A largely helical surface that mixes arginines with small, uncharged side chains poses a double problem: a binder must accommodate positive charge while fitting closely against the ground in between. Here that surface belonged to the glycerol operon regulatory protein from Micrococcaceae, possibly a single domain of it, and the binder was an antibody Fv. All structures and binding outcomes came from computation, with nothing measured experimentally.

Target sequence: MTEPRRSSVQSVERALALIEVVASRGGAATLSELSSVTDLPAATVHRLLRTLITSGYLVQMQDRRYGLSDKLVPIGDAAARRNRL

Starting antibody: VH: EVQLVESGGGLVQPGGSLRLSCVASGLTFDDYVVSWVRQAPGKGLEWVSAIIDDADVIYYSDSVKGRFTISRDSSMNTLYLQMDSLRVEDTAVYFCARAGDDYVGDDGDGTDAFAYWGQGTLVTVSS VL: QSVVTQPPSVSAAPGQKVTISCSGGSFSNPNYDVSWYQQLPGTAPKLLIYDDNKRPSGIPDRFSGSKSGTSATLDITGLQTGDEADYYCGTAKGNTLAWVFGGGTKLTVL

Numbering runs sequentially along each chain. At the outset, heavy-chain Asp31 and Asp112 formed salt bridges with target Arg50 and Arg47, while the light-chain CDR-L3 loop lay along target Pro41, Ala42 and Ala43. This design was the first lead, and each candidate was built on the lead of the moment.

## Light-chain N53I

Light-chain Asn53, in CDR-L2, had no lasting contact with the target. Once N53I was made, the predicted interaction was preserved as in the current lead, which stayed. Isoleucine only grazed target Glu3, probably too peripheral a contact to matter.

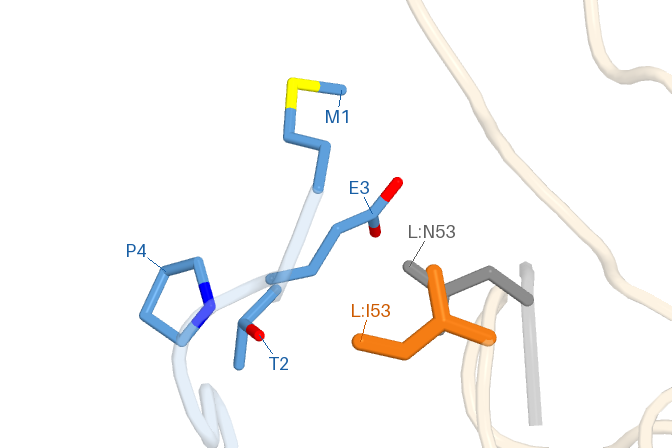
Light-chain N53I near target Glu3, with the old side chain gray, the new one orange and target residues blue. Throughout, dashed lines are the polar contacts of just the one model drawn; only those that persist from model to model count as bonds in the text.

## Light-chain L97W

Light-chain Leu97, in CDR-L3, rested against target Ala42 and Ala43. The L97W variant's modelled grip was looser than before, and the change was dropped. No reliable bound arrangement emerged, so crowding of the alanines by the larger indole ring remained a conjecture.

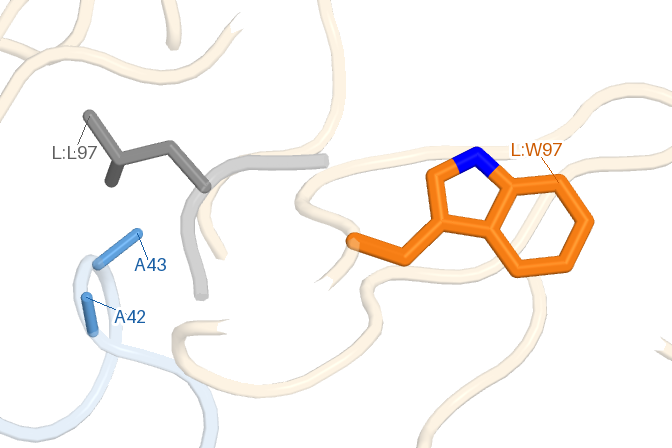
Light-chain L97W laid onto the earlier design's pose, beside target Ala42 and Ala43.

## Heavy-chain Y32E

Heavy-chain Tyr32, in CDR-H1, brushed target His46. With Y32E in place, predicted binding was stronger, and this candidate became the current lead. Glutamate formed a salt bridge with target Arg50, while light-chain Asn29 gained a hydrogen bond to target Asp39. An acid probably suited this basic neighbourhood better than an aromatic ring.

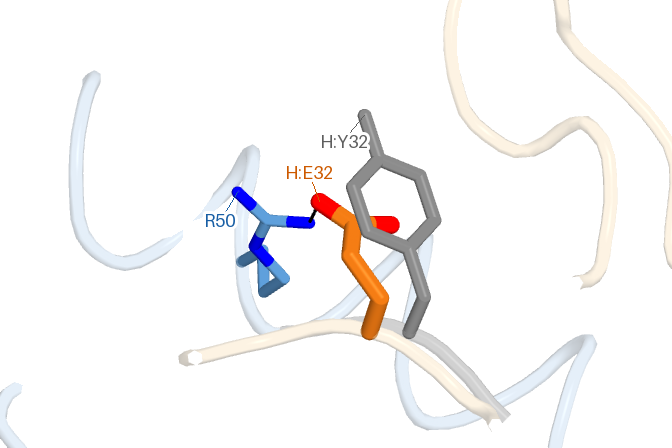
Heavy-chain Y32E with target Arg50.

## Light-chain N29D

Light-chain Asn29, in CDR-L1, now hydrogen-bonded to target Asp39. N29D was expected to leave the complex about as stable, and was not kept. The bond gave way to neighbouring negative charges. New contacts elsewhere, including a backbone hydrogen bond from heavy-chain Asp53 to target Arg64, may have compensated.

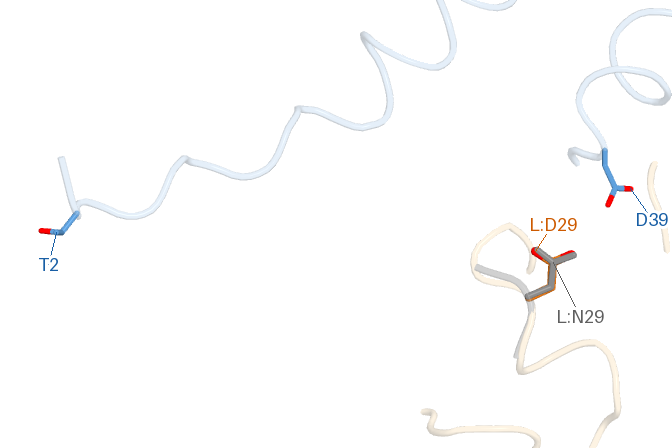
Light-chain N29D with target Thr2 and Asp39.

## Light-chain A92F

Light-chain Ala92, in CDR-L3, sat against target Pro41. Once A92F was made, the computed interaction was undermined, and alanine stayed. Phenylalanine reached both Pro41 and Ala43, but the backbone hydrogen bond to target Ala42 shifted from light-chain Thr96 to Asn95. The ring may have bought its extra contact by displacing the loop.

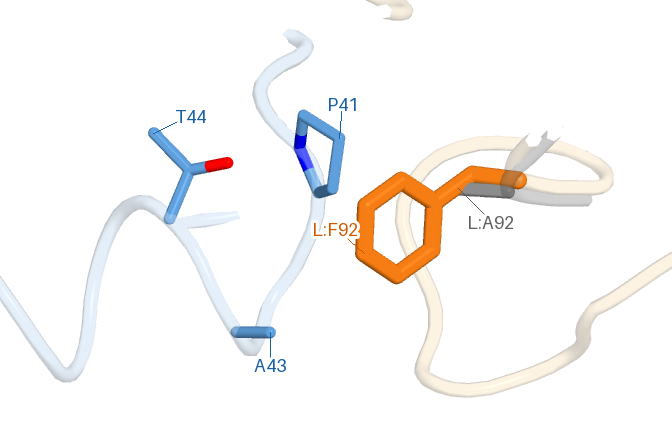
Light-chain A92F with target Pro41, Ala43 and Thr44.

## Heavy-chain I52W

Heavy-chain Ile52, in CDR-H2, leaned on target His46. The I52W variant's predicted grip was far looser than before, and it was discarded. The complex could not be modelled with confidence; plausibly, a space that fitted isoleucine could not hold tryptophan.

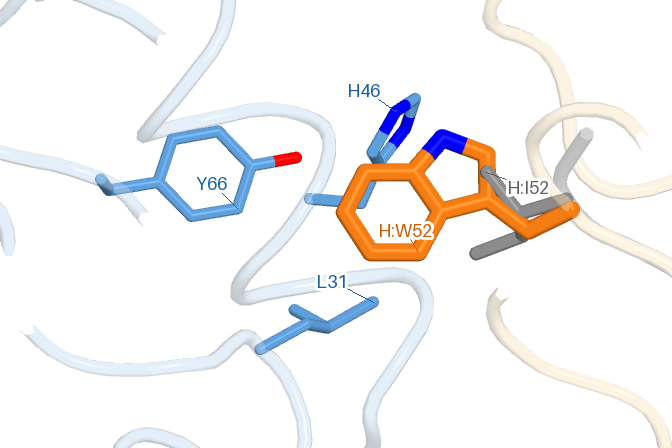
Heavy-chain I52W laid onto the earlier design's pose, with target Leu31, His46 and Tyr66.

## Light-chain Y32T

Light-chain Tyr32, in CDR-L1, made only glancing contact with target Asp39. With Y32T in place, modelled binding was weaker than for the current lead, so tyrosine stayed. Threonine made no persistent contact, and light-chain Thr96 lost its backbone bond to target Ala42. A long side chain here may have helped support the neighbouring loop.

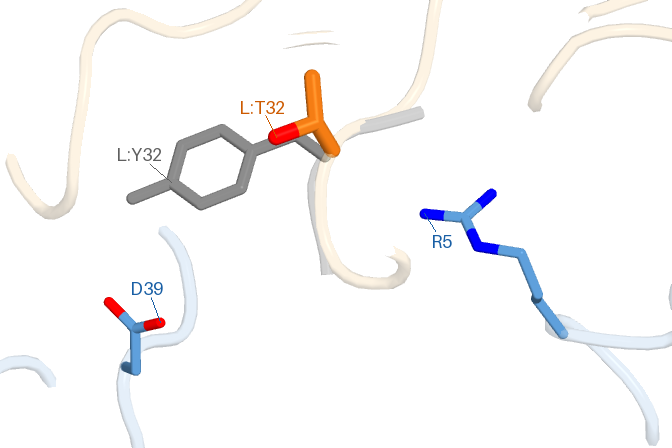
Light-chain Y32T with target Arg5 and Asp39.

## Heavy-chain Y59W

Heavy-chain Tyr59, in CDR-H2, lightly met target Ser32. Y59W was expected to leave the strength of the complex unchanged, and was set aside. Tryptophan found no regular partner, suggesting that this edge position tolerated bulk without using it.

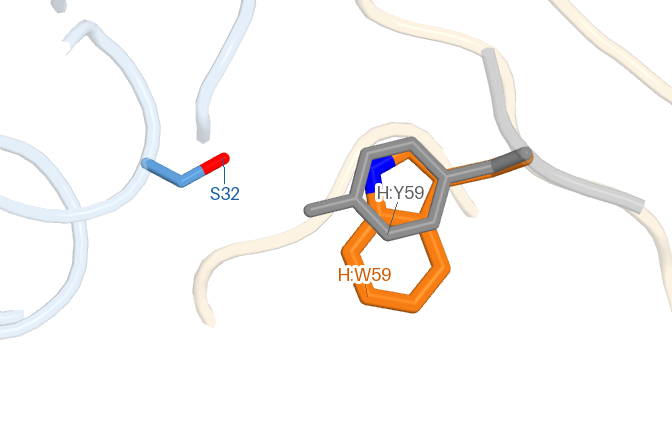
Heavy-chain Y59W with target Ser32.

## Light-chain N95T

Light-chain Asn95, in CDR-L3, lay against target Ser35. Once N95T was made, the predicted interaction was strengthened, giving a new lead. Threonine nestled against target Ser35, Ser36, Asp39 and Leu40, and its backbone hydrogen-bonded to Ser35 and the Ala42 backbone. The compact, branched side chain probably seated the loop more closely, outweighing losses such as the bond between light-chain Asn29 and target Asp39.

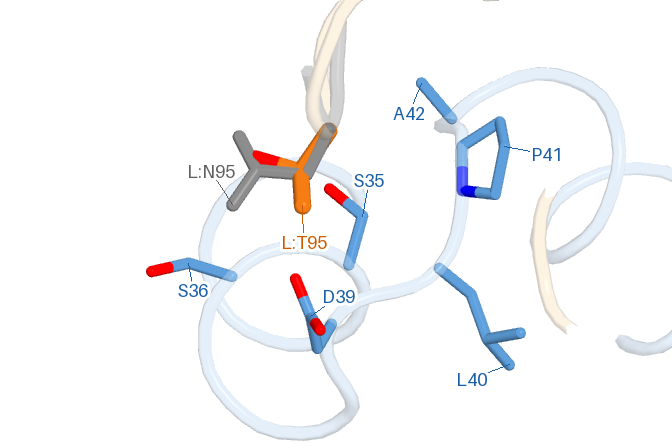
Light-chain N95T with target Ser35, Ser36 and Asp39 through Ala42.

## Heavy-chain E32D

Heavy-chain Glu32 was salt-bridged to target Arg50. The E32D variant's computed grip was no tighter or looser than before, and glutamate was retained. The shorter aspartate held no stable contact, so the bridge itself seemed dispensable. The earlier gain may have come from nearby negative charge, or from removing tyrosine.

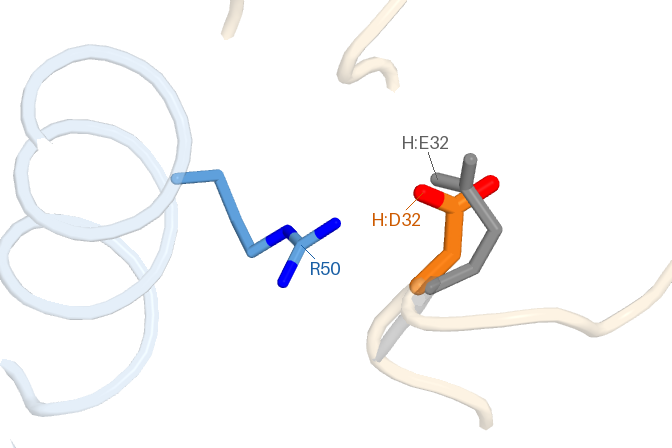
Heavy-chain E32D with target Arg50.

## Heavy-chain A99R

Heavy-chain Ala99, in CDR-H3, did not consistently reach the target. With A99R in place, predicted binding was stronger, and the candidate took over as the current lead. Arginine hydrogen-bonded to target His46 and the Ala43 backbone, despite lying near target Arg47 and Arg50. Heavy-chain Asp102 gained a salt bridge to Arg50, and Asp31 replaced Asp54 as a heavy-chain hydrogen-bond partner of His46. The antibody's surrounding acids probably cushioned the repulsion enough for the new bonds to pay off.

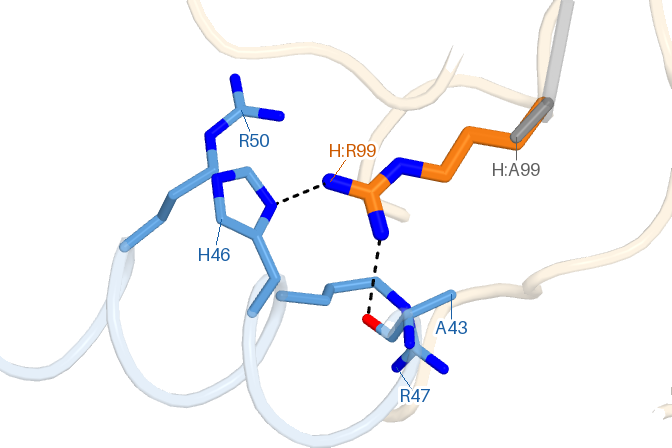
Heavy-chain A99R with target Ala43, His46, Arg47 and Arg50.

## Light-chain T96F

Light-chain Thr96, in CDR-L3, shared a backbone hydrogen bond with target Ala42. T96F was expected to weaken the complex greatly, and was rejected. Phenylalanine merely skimmed Ala42, the backbone bond vanished, and heavy-chain Asp31 and Asp102 lost their salt bridges to target Arg50. The ring may have shifted the whole antibody on the site.

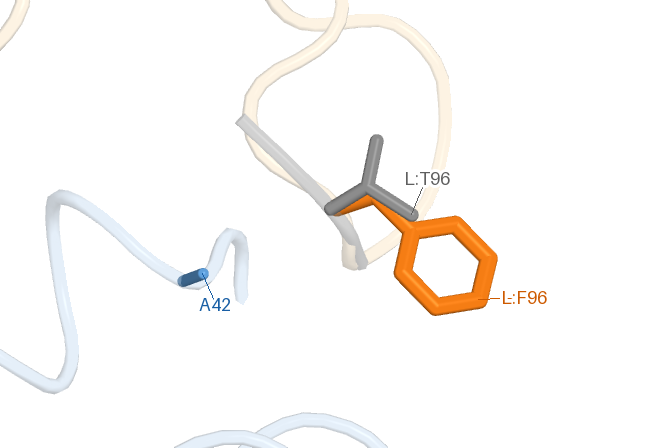
Light-chain T96F with target Ala42.

## Light-chain Y32R

In the current lead, light-chain Tyr32 rested on target Pro41. Once Y32R was made, the modelled interaction was essentially preserved, and the lead stood. Arginine kept the Pro41 contact and engaged target Asp39 through a salt bridge and a hydrogen bond to its backbone. Unlike threonine, it was apparently long enough to replace tyrosine, though the cost of shedding water may have cancelled its polar gains.

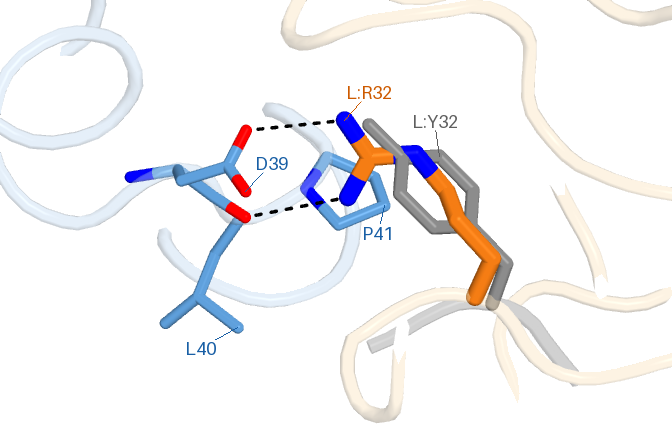
Light-chain Y32R with target Asp39, Leu40 and Pro41.

## Heavy-chain T111G

Heavy-chain Thr111, in CDR-H3, scarcely reached target Arg47. The T111G variant's predicted grip matched that of the current lead, which remained. Glycine's backbone hydrogen-bonded to Arg47, but heavy-chain Asp112 lost its close fit against target Thr44, perhaps an even trade.

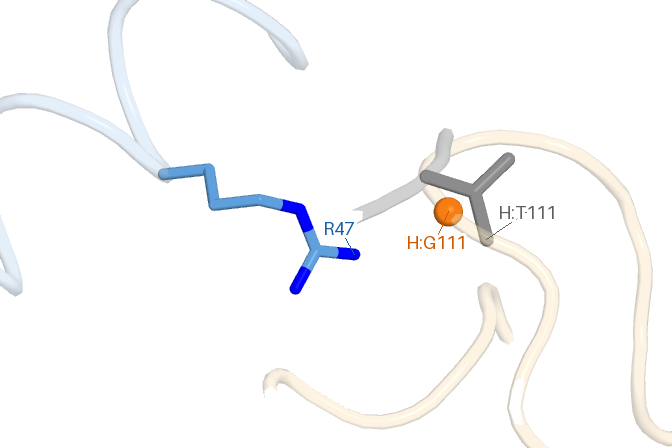
Heavy-chain T111G with target Arg47.

## Heavy-chain D54T

Heavy-chain Asp54, in CDR-H2, used its backbone to hydrogen-bond to target Gln60 and Arg64. With D54T in place, computed binding was about the same, and aspartate stayed. Threonine kept those bonds, suggesting that backbone placement mattered more here than charge.

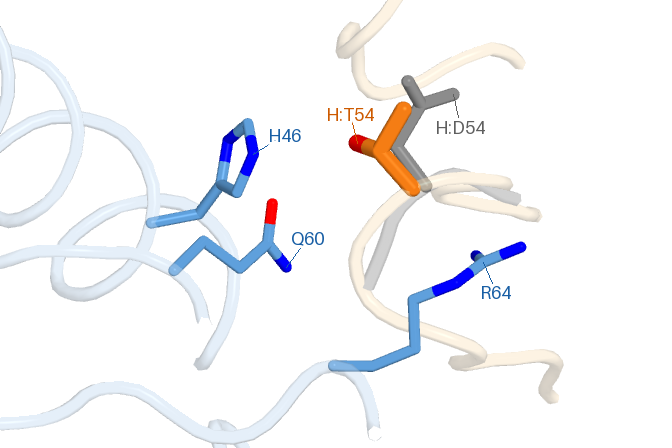
Heavy-chain D54T with target His46, Gln60 and Arg64.

## Heavy-chain D109E

Heavy-chain Asp109, in CDR-H3, hydrogen-bonded to target Ser11. D109E was expected to leave the complex much as it was, and was not adopted. Glutamate only brushed Ser11, and heavy-chain Asp102 lost its bridge to target Arg50. Added contact with target Arg47, Arg50 and Ser36 elsewhere may have balanced these losses.

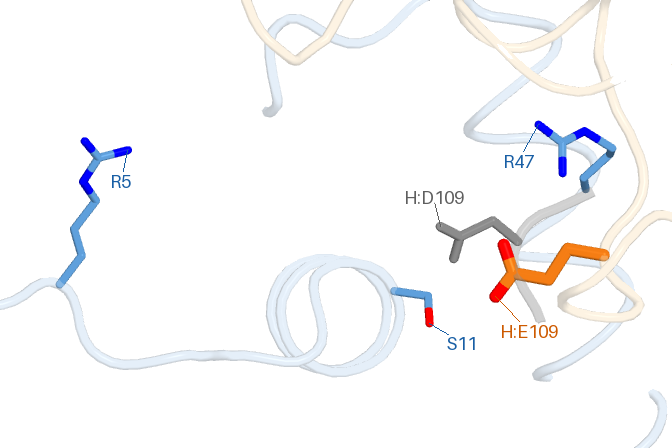
Heavy-chain D109E with target Arg5, Ser11 and Arg47.

## What the site favored

The best design combined heavy-chain Y32E/A99R with light-chain N95T. It had a confidently modelled interface and was predicted to bind far better than the starting antibody.

Final antibody: VH: EVQLVESGGGLVQPGGSLRLSCVASGLTFDDEVVSWVRQAPGKGLEWVSAIIDDADVIYYSDSVKGRFTISRDSSMNTLYLQMDSLRVEDTAVYFCARRGDDYVGDDGDGTDAFAYWGQGTLVTVSS VL: QSVVTQPPSVSAAPGQKVTISCSGGSFSNPNYDVSWYQQLPGTAPKLLIYDDNKRPSGIPDRFSGSKSGTSATLDITGLQTGDEADYYCGTAKGTTLAWVFGGGTKLTVL

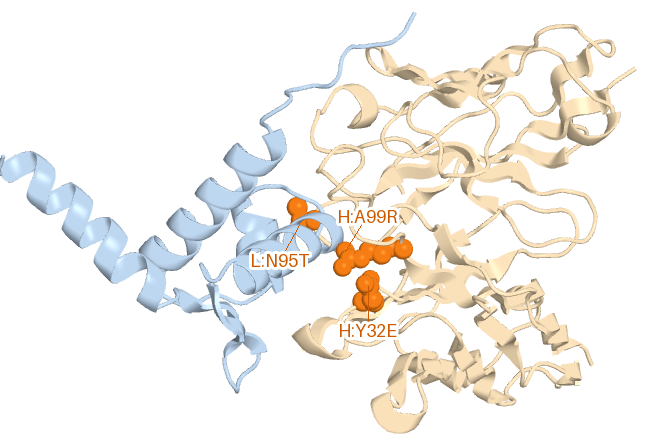
The whole final complex, with the target pale blue, the binder pale orange and side chains differing from the start as orange spheres.

Around target Arg47 and Arg50, the predictions favored acids: heavy-chain Asp31, Asp102 and Asp112, with glutamate or aspartate at heavy-chain position 32. Among them, heavy-chain Arg99 supplied a long hydrogen-bond donor for target His46 and the Ala43 backbone. Heavy-chain position 54 served through its backbone and accepted aspartate or threonine.

Along target Ser35 to Ala43, the predictions favored a close fit from light-chain Ala92, Thr95, Thr96 and Leu97, with a long side chain, tyrosine or arginine, at light-chain position 32. The backbone bond between light-chain Thr96 and target Ala42 appeared worth protecting, since its loss repeatedly accompanied weaker predicted binding.

The changes to avoid, by these predictions, were shortening light-chain residue 32 to threonine and placing large aromatic rings at light-chain positions 92, 96 and 97 or heavy-chain position 52, where compact side chains already fitted.